User: The target is catalase from Toxoplasma gondii.

Target sequence: MYNQNSIDWFPPHFFRQDFEQPGNFYRTVLSEPEREALIGNIAEHLRQARRDIQERQVKIFYKCDPEYGERVARAIGLPTAACYPAKM

Starting antibody Fv, numbered sequentially along each chain: VH: QVHLQQSGAELLRPGTSVKMSCKASGYTFKYDTAGWTKQRPGHGLEWIGDIDTSVGIANYNEKFKGKATLTADKSSSTAYMQFSSLTSEDSAIYYCARTDEELRGTQTMAYWGQGTSVTVSS VL: DIILTQDELSNPVTSGESVSISCRSSKSLDHDFGEIAFNWFLQRPGQSPQLLIYLVSNRYSGVSDRFSGSGSGTDFTLEISRVKAEDVGVYYCQQDEYRPRTFGGGTKLEIK

Predicted complex (target, then binder):
Amino acid sequence: MYNQNSIDWFPPHFFRQDFEQPGNFYRTVLSEPEREALIGNIAEHLRQARRDIQERQVKIFYKCDPEYGERVARAIGLPTAACYPAKM
Amino acid sequence: QVHLQQSGAELLRPGTSVKMSCKASGYTFKYDTAGWTKQRPGHGLEWIGDIDTSVGIANYNEKFKGKATLTADKSSSTAYMQFSSLTSEDSAIYYCARTDEELRGTQTMAYWGQGTSVTVSS
Amino acid sequence: DIILTQDELSNPVTSGESVSISCRSSKSLDHDFGEIAFNWFLQRPGQSPQLLIYLVSNRYSGVSDRFSGSGSGTDFTLEISRVKAEDVGVYYCQQDEYRPRTFGGGTKLEIK
């Protein structure tokens, strides 16, 4: 049985298309209370993971939507700068 | 203008508790982080913890876990910190601070309150 | 915990001169991508800390261009050109890469 802290079902290389549907869901389908609930649910489990797992997951959420990634990182107390792309 | 107004100075006895407040005015961000910092003379600045004001999750410095309790009331834009079992070591100025949405991708504390002076006398 | 060490300035600074304030980290703050969560604050006498520089080198809104930050790894520097009376106070570096967030011990800037 796969561990929730493992991301072995995610490929190491993502294309932009892999993030469009989850990003659209976050931005346009969910209401703000639903986004808050989603972030809270993710954070409850992700805060217990190793830092390298936390960083990896936040990067995925950030690629879906920058706000999504930022809110997850904020809720788990992870420094957000470590999880975003290098400077423009 | 965003302003952070902290509650007034406290003179307390050892073994008691105190709850401090930090109210933001000007405007309210959809989400932000409210952080708390201790300053004693000669000891510089020490991070206590912070709270995500939208989801209500607090993150603590281990030194203060069990000592400090952080809460937030989103409707009033107020963050709270409660200290328990006060000792003379808790005498300090306590600052609240909040993040600025202009600093996207950071949790850097941009807005700071005026500080709350706490004195614990025996 | 990450210890940030700031050196004291040996002498008060002459108005109009430039000064460098250093901050050394007990552990490298570099990482694979993204910017380093490293900040500088000024606390003027009797005032709250105020943000000067965030993410190593970015000036916060309203901060004079006389302030600049740089660094990587374990070594970080705040440069202040044309020092003015209003720059008097204690300068703190702060790292936000590792829990707990930590501050340096502070560097007091005085003008003679």
């Amino acid at each position: 049985m796969y561990n929730q802290n493992s991301i072995d079902w995610f490929p190491p290389h993502f294309f932009r298309q892999d993030f469009e549907q989850p990003g659209n869901f976050y931005r346009t389908v969910l209401s703000e209370p639903e986004r808050e609930a989603l972030i809270g649910n993710i954070a409850e489990h992700l805060r217990q993971a190793r830092r390298d797992i936390q960083e990896r997951q936040v990067k995925i959420f950030y690629k879906c939507d920058p706000e999504y990634g930022e809110r997850v990182a904020r809720a788990i107390g992870l420094p957000t700068a470590a999880c975003y792309p290098a400077k423009m | 203008q965003v302003h952070l107004q902290q509650s007034g100075a406290e003179l307390l006895r050892p073994g008691t508790s105190v709850k401090m407040s930090c109210k933001a005015s000007g405007y309210t961000f959809k989400y932000d982080t409210a952080g708390w910092t201790k300053q004693r003379p000669g000891h510089g600045l020490e991070w206590i913890g912070d709270i995500d004001t939208s989801v209500g999750i607090a993150n603590y410095n281990e030194k203060f876990k069990g000592k400090a309790t952080l809460t937030a009331d989103k409707s009033s834009s107020t963050a709270y910190m409660q200290f328990s079992s006060l000792t003379s070591e808790d005498s300090a100025i306590y600052y609240c601070a909040r993040t600025d949405e202009e600093l996207r991708g950071t949790q850097t504390m941009a807005y700071w309150g005026q500080g709350t002076s706490v004195t614990v006398s025996s | 915990d990450i210890i940030l060490t700031q050196d004291e300035l040996s002498n008060p600074v002459t108005s109009g001169e430039s000064v460098s304030i250093s901050c050394r980290s007990s552990k490298s703050l570099d990482h694979d991508f993204g910017e380093i969560a490293f900040n500088w604050f000024l606390q003027r006498p009797g005032q709250s800390p105020q943000l000067l520089i965030y993410l190593v080198s970015n000036r916060y809104s309203g901060v004079s261009d006389r302030f600049s930050g740089s660094g990587s790894g374990t070594d970080f520097t705040l440069e202040i050109s044309r020092v003015k009376a209003e720059d008097v106070g204690v300068y703190y570096c702060q790292q936000d890469e590792y829990r707990p967030r930590t501050f340096g011990g502070g560097t007091k800037l005085e003008i003679k």

Model: The structures and binding effects discussed here are computed rather than measured, and may be mistaken.

User: Is light-chain H31K predicted to be beneficial, detrimental or neutral?

Model: Beneficial, so it enters the working design. His31 in CDR-L1 only grazes target Ala81 and Ala82, and lysine does the same. The contacts don't explain the gain.

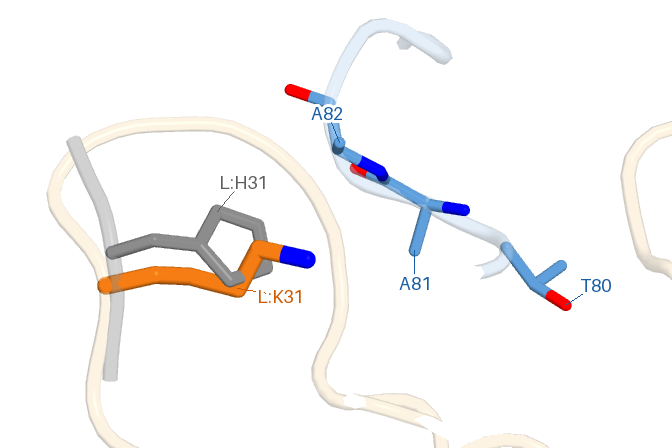
Light-chain H31K near target Thr80, Ala81 and Ala82, with the old side chain gray, the new one orange and the target blue. In every panel, a dashed line is a polar contact in that particular model; the description keeps to bonds found in a majority of the models.

User: Does light-chain G34L/D96Y strengthen the hold on the target?

Model: No, predicted binding gets weaker, and the pair is dropped. Gly34 in CDR-L1 skims target Ala81 and Tyr84, whereas leucine packs against Ala82, Cys83 and Tyr84. In CDR-L3, Asp96 brushes target Pro79 and Thr80, while tyrosine rests on Pro79. Meanwhile, heavy-chain Tyr31 and Ser54 lose hydrogen bonds to target Glu70 and Arg71, so the added bulk may disturb the fit elsewhere.

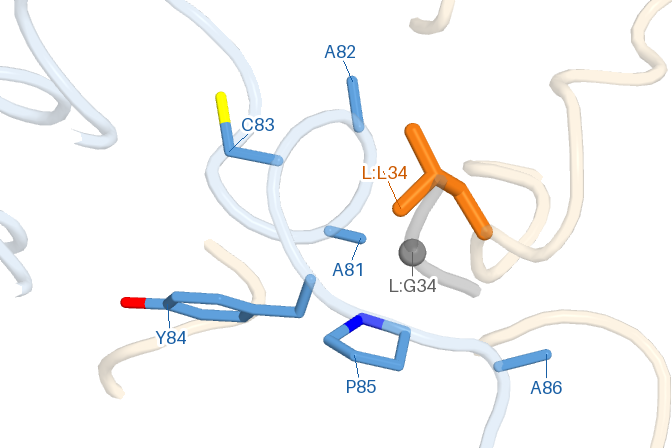
Light-chain G34L beside target Ala81 through Ala86.

User: Is heavy-chain R104T/light-chain D96W likely to strengthen binding?

Model: No, it probably weakens it greatly. Arg104 in CDR-H3 lightly touches target Glu70 and Tyr84, and Asp96 lies by target Pro79. The variant has no reliable binding pose, so its contacts can't be read, and neither replacement can be singled out.

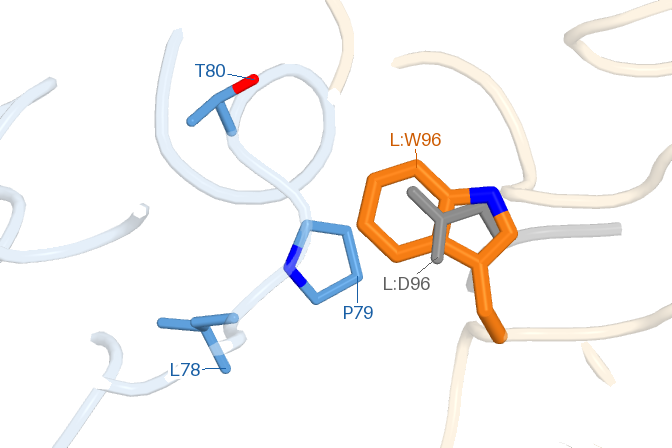
Light-chain D96W near target Leu78, Pro79 and Thr80.

User: After heavy-chain Y31R, does the binder attach better?

Model: No, it is predicted to attach far less well. Tyr31 in CDR-H1 lies against target Glu67, Glu70, Arg71 and Arg74, hydrogen-bonding to Glu70. Arginine forms a salt bridge with Glu67 but gives up Glu70 and Arg74 and sits near the like-charged Arg71. Heavy-chain Lys30 also loses its own bridge to Glu67, so in this setting the new bridge seems merely to displace an old one.

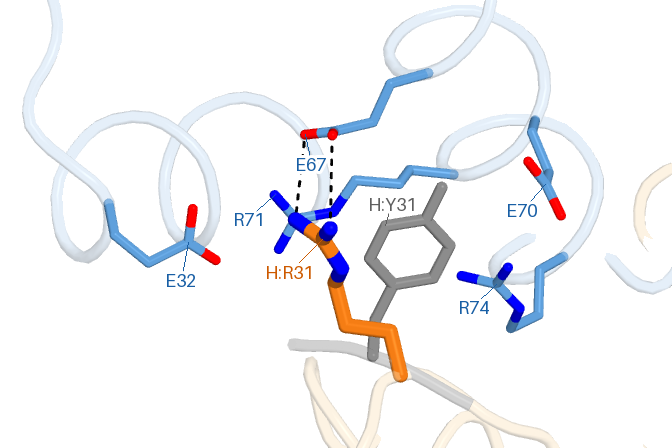
Heavy-chain Y31R among target Glu32, Glu67, Glu70, Arg71 and Arg74.

User: Before I order heavy-chain N59D, does it hurt binding?

Model: Yes, predicted binding suffers badly. Asn59 in CDR-H2 hydrogen-bonds to target Arg47. Aspartate might seem a natural partner for arginine, yet no dependable pose emerges. Asparagine can also donate a hydrogen bond, as it does to the target's Ala75 backbone in several variants, and aspartate's inability to do so may matter.

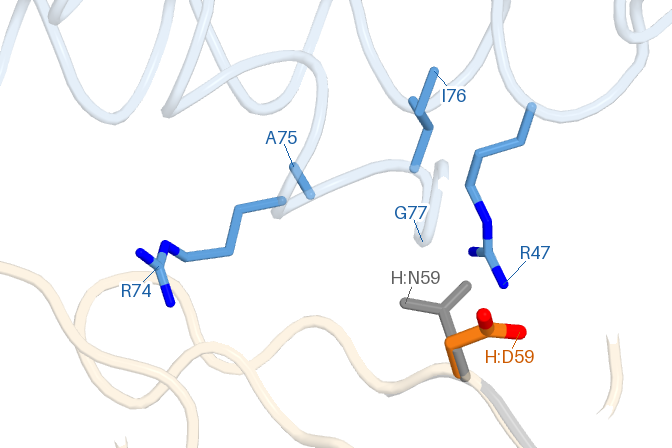
Heavy-chain N59D, laid onto the earlier design's pose, near target Arg47 and Arg74 through Gly77.

User: Is the heavy-chain Y31W variant a stronger or weaker binder than the working design?

Model: A weaker one, by prediction. Tryptophan keeps tyrosine's packing on target Glu67, Arg71 and Arg74 but loses Glu70, which the hydroxyl reached. Heavy-chain Lys30's bridge to target Glu67 also goes. Keeping a ring may be why the penalty is milder than arginine's.

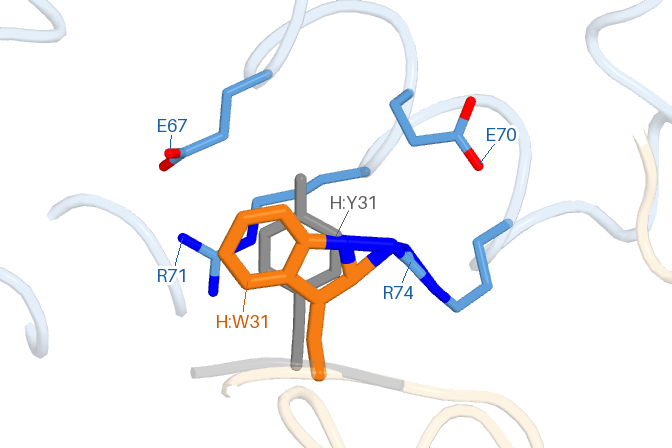
Heavy-chain Y31W against target Glu67, Glu70, Arg71 and Arg74.

User: Which label fits heavy-chain G105N/light-chain K31H: beneficial, detrimental or neutral?

Model: Strongly detrimental in the prediction, with no settled pose. Gly105 in CDR-H3 skims target Glu70, Thr80, Ala81 and Tyr84, where a side chain may not fit. The other replacement undoes the earlier gain by target Ala81 and Ala82. Since the starting design docks with that histidine, asparagine is the likelier cause of the lost pose.

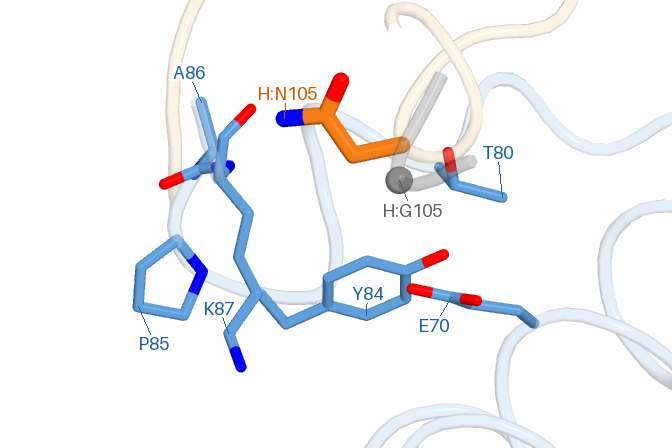
Heavy-chain G105N near target Glu70, Thr80 and Tyr84 through Lys87.

User: Does light-chain E35Y tighten the binder's grip?

Model: No, computed binding gets much weaker. Glu35 in CDR-L1 rests against target Lys87, and with tyrosine the complex can't be placed reliably. A flexible acid plausibly suits that lysine better than a bulky, neutral ring.

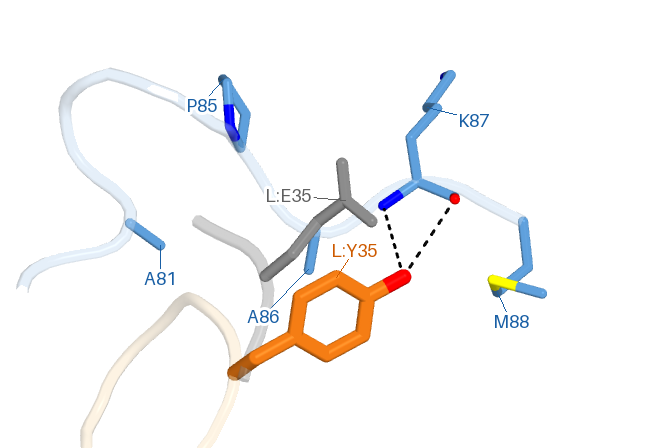
Light-chain E35Y near target Ala81 and Pro85 through Met88.

User: Is heavy-chain T33E likely to improve binding?

Model: No, it probably weakens it sharply. Thr33 in CDR-H1 hydrogen-bonds to target Arg74. Glutamate offers a complementary charge, but no trustworthy pose results. It may be too long for this spot, or crowd the negative charge of heavy-chain Asp52, also near Arg74.

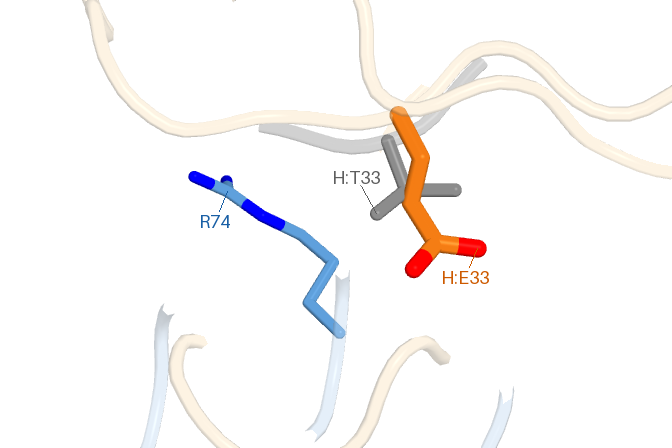
Heavy-chain T33E beside target Arg74.

User: With light-chain D96S, does the binder attach better than before?

Model: No, it is expected to attach much less well, with its pose unresolved. Asp96 makes only faint contact with target Pro79 and Thr80, which doesn't explain so large a loss. It may help shape the binder's loops, and every variant replacing it so far fares worse.

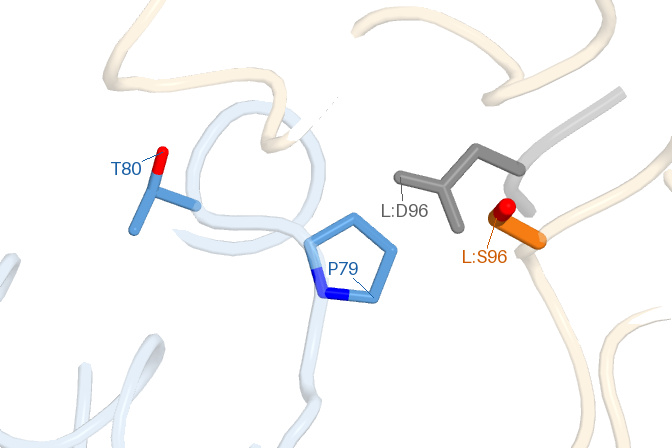
Light-chain D96S near target Pro79 and Thr80.

User: Would heavy-chain N59L/light-chain A37G hurt binding?

Model: Yes, predicted binding suffers severely, and no clear pose remains. Leucine can't make Asn59's hydrogen bond to target Arg47. Ala37 has no lasting target contact, though glycine could loosen CDR-L1. Either or both could be responsible.

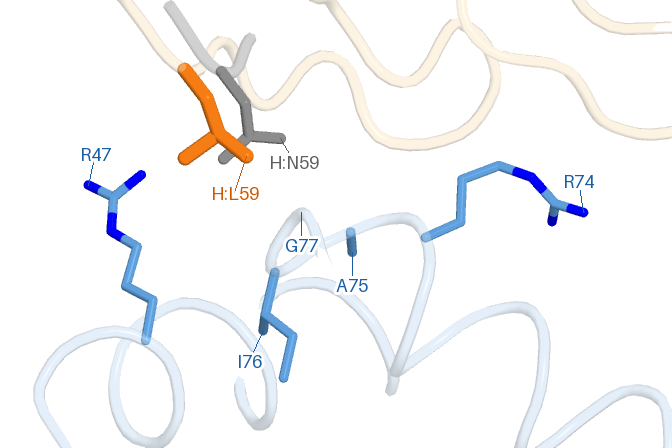
Heavy-chain N59L near target Arg47 and Arg74 through Gly77.

User: Does heavy-chain Q107Y make a stronger binder or a weaker one?

Model: A weaker one, as modelled. Gln107 in CDR-H3 packs on target Arg74 and hydrogen-bonds to the backbone of Leu78, while its own backbone bonds to Thr80. Tyrosine trades these for packing along target Gly77, Leu78 and Pro79. This exposed backbone seems to prefer a polar partner to a ring.

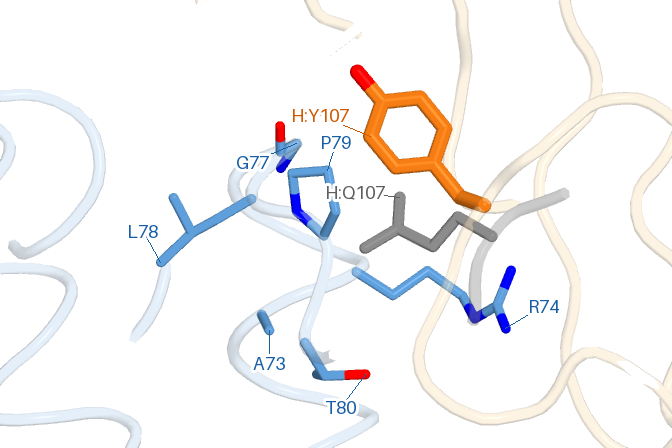
Heavy-chain Q107Y near target Ala73, Arg74 and Gly77 through Thr80.

User: Is heavy-chain N59L/light-chain G34P beneficial, detrimental or neutral?

Model: Detrimental, the prediction says. Leu59 swaps the hydrogen bond to target Arg47 for packing on Ile76, and Pro34 gives up glycine's light touch on target Ala81 and Tyr84. Heavy-chain Gln107 loses its bond to target Thr80. A pose survives, so leucine doesn't always abolish it. The working design still carries only light-chain H31K.

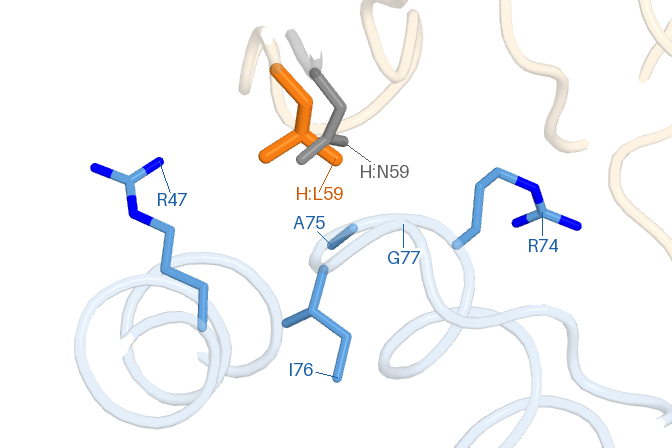
Heavy-chain N59L alongside target Arg47 and Arg74 through Gly77.

User: Does light-chain G34P/E97M strengthen the hold?

Model: Yes, it strengthens predicted binding, and both replacements are kept. In CDR-L3, Met97 loses glutamate's salt bridge to target Arg51 but retains the backbone hydrogen bond to it and adds packing on Ala82. Pro34 again has no persistent target contact, though it may stiffen its loop. Heavy-chain Asn59 now bonds to the target's Ala75 backbone. The salt bridge appears dispensable, but the credit can't be divided.

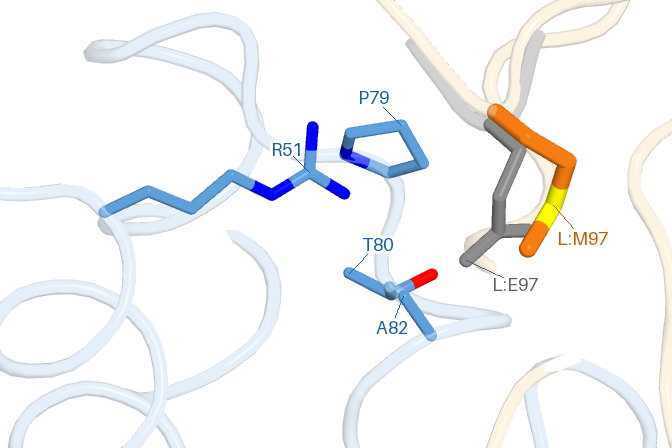
Light-chain E97M near target Arg51, Pro79, Thr80 and Ala82.

User: Is heavy-chain Y31R/light-chain R99L likely to strengthen binding?

Model: Yes, likely, and both join the working design. The pose shifts. Where Tyr31 packed on target Glu67, Arg71 and Arg74, arginine bridges to Glu32 and Glu67, despite nearby Arg35 and Arg71. In CDR-L3, Arg99 hydrogen-bonded to the target's Gly77 backbone, while leucine just brushes Ile76 and Gly77.

Heavy-chain Lys30 and Thr33 lose their links to target Glu67 and Arg74. In exchange, heavy-chain Arg104 bridges to target Glu70, and Gly105's backbone bonds to target Ala81 and Tyr84. Y31R alone fared badly earlier, so its effect seems to depend on the accompanying light-chain changes.

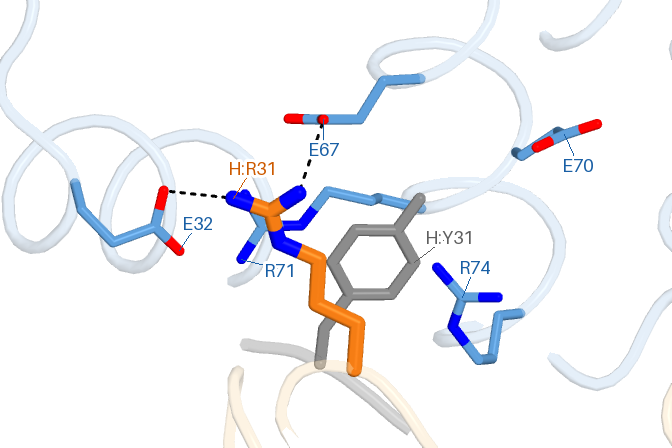
Heavy-chain Y31R with target Glu32, Glu67, Glu70, Arg71 and Arg74.

User: After heavy-chain A58W/R104K, does the binder attach better?

Model: No, it is predicted to attach far less well, without a credible pose. Ala58 in CDR-H2 bonds to target Arg47 through its backbone, which tryptophan's bulk might displace. Lysine keeps Arg104's charge but has less reach toward target Glu70. Their effects can't be separated.

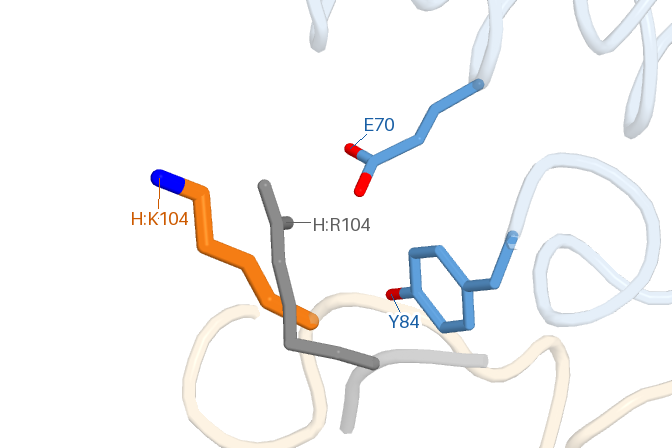
Heavy-chain R104K near target Glu70 and Tyr84.

User: Before heavy-chain D52G/S54N goes on an order, does it hurt binding?

Model: Yes, predicted binding suffers greatly. In CDR-H2, Asp52 sits loosely by target Arg71, Arg74 and Ala75, and glycine loses that contact. Ser54 hydrogen-bonds to target Arg71, whereas asparagine turns to Glu36. The binder shifts, breaking heavy-chain Arg31's bridge to target Glu32 and Asn59's bond to target Ala75. The original pair may help seat this loop on the arginine-bearing helix.

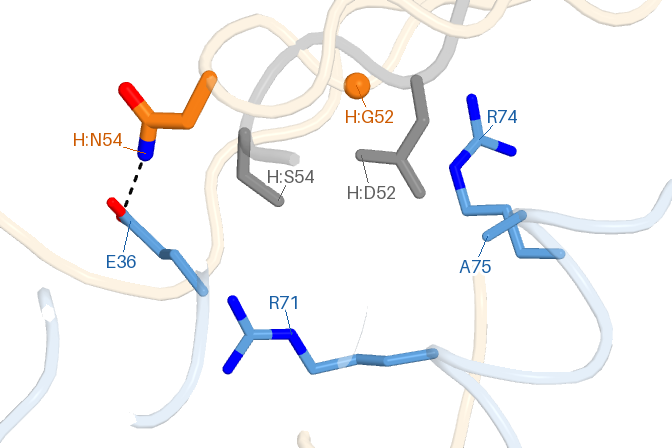
Heavy-chain D52G/S54N near target Glu36, Arg71, Arg74 and Ala75.

User: Which design comes out best overall?

Model: The one with heavy-chain Y31R and light-chain H31K/G34P/E97M/R99L. It is predicted to bind far better than the start, with a confidently modelled interface.

Final sequence: VH: QVHLQQSGAELLRPGTSVKMSCKASGYTFKRDTAGWTKQRPGHGLEWIGDIDTSVGIANYNEKFKGKATLTADKSSSTAYMQFSSLTSEDSAIYYCARTDEELRGTQTMAYWGQGTSVTVSS VL: DIILTQDELSNPVTSGESVSISCRSSKSLDKDFPEIAFNWFLQRPGQSPQLLIYLVSNRYSGVSDRFSGSGSGTDFTLEISRVKAEDVGVYYCQQDMYLPRTFGGGTKLEIK

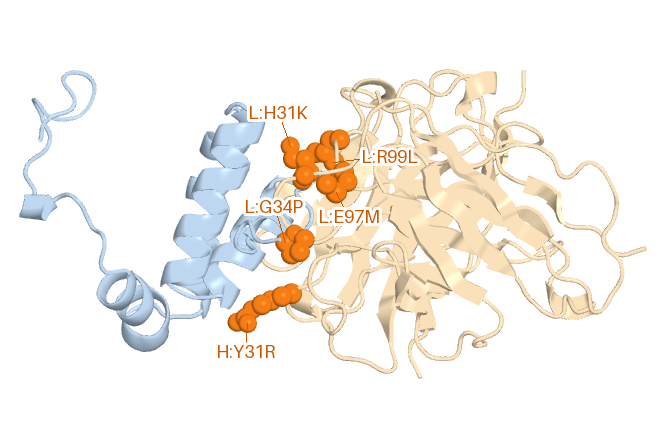
The final complex, with the target pale blue, the binder pale orange and side chains that differ from the start as orange spheres.

User: What does this target want from a binder?

Model: The predictions favor positive side chains facing its helical glutamates: heavy-chain Arg31 at Glu32 and Glu67, Arg104 at Glu70, and framework Lys74 at Glu36. Arg31 is favored only alongside the later light-chain changes; without them, tyrosine does better.

They also favor compact polar groups, with heavy-chain Ser54 at target Arg71, and Asn59 and Gln107 at the backbone of target Ala75 and Leu78. Heavy-chain Gly105 lets the binder's backbone approach target Thr80, Ala81 and Tyr84, while heavy-chain Ala58 and light-chain Met97 offer backbone bonds to target Arg47 and Arg51.

Nonpolar packing comes from heavy-chain Val55 and Ile57 on target Ile39, Gly40 and Ala75, and from light-chain Phe33 and Pro34 along target Pro79 to Tyr84.

The predictions argue against acids at heavy-chain 33 or 59, despite the target arginines nearby, and against new rings in place of heavy-chain Gln107 or light-chain Glu35. They also favor keeping light-chain Asp96, however little it touches the target.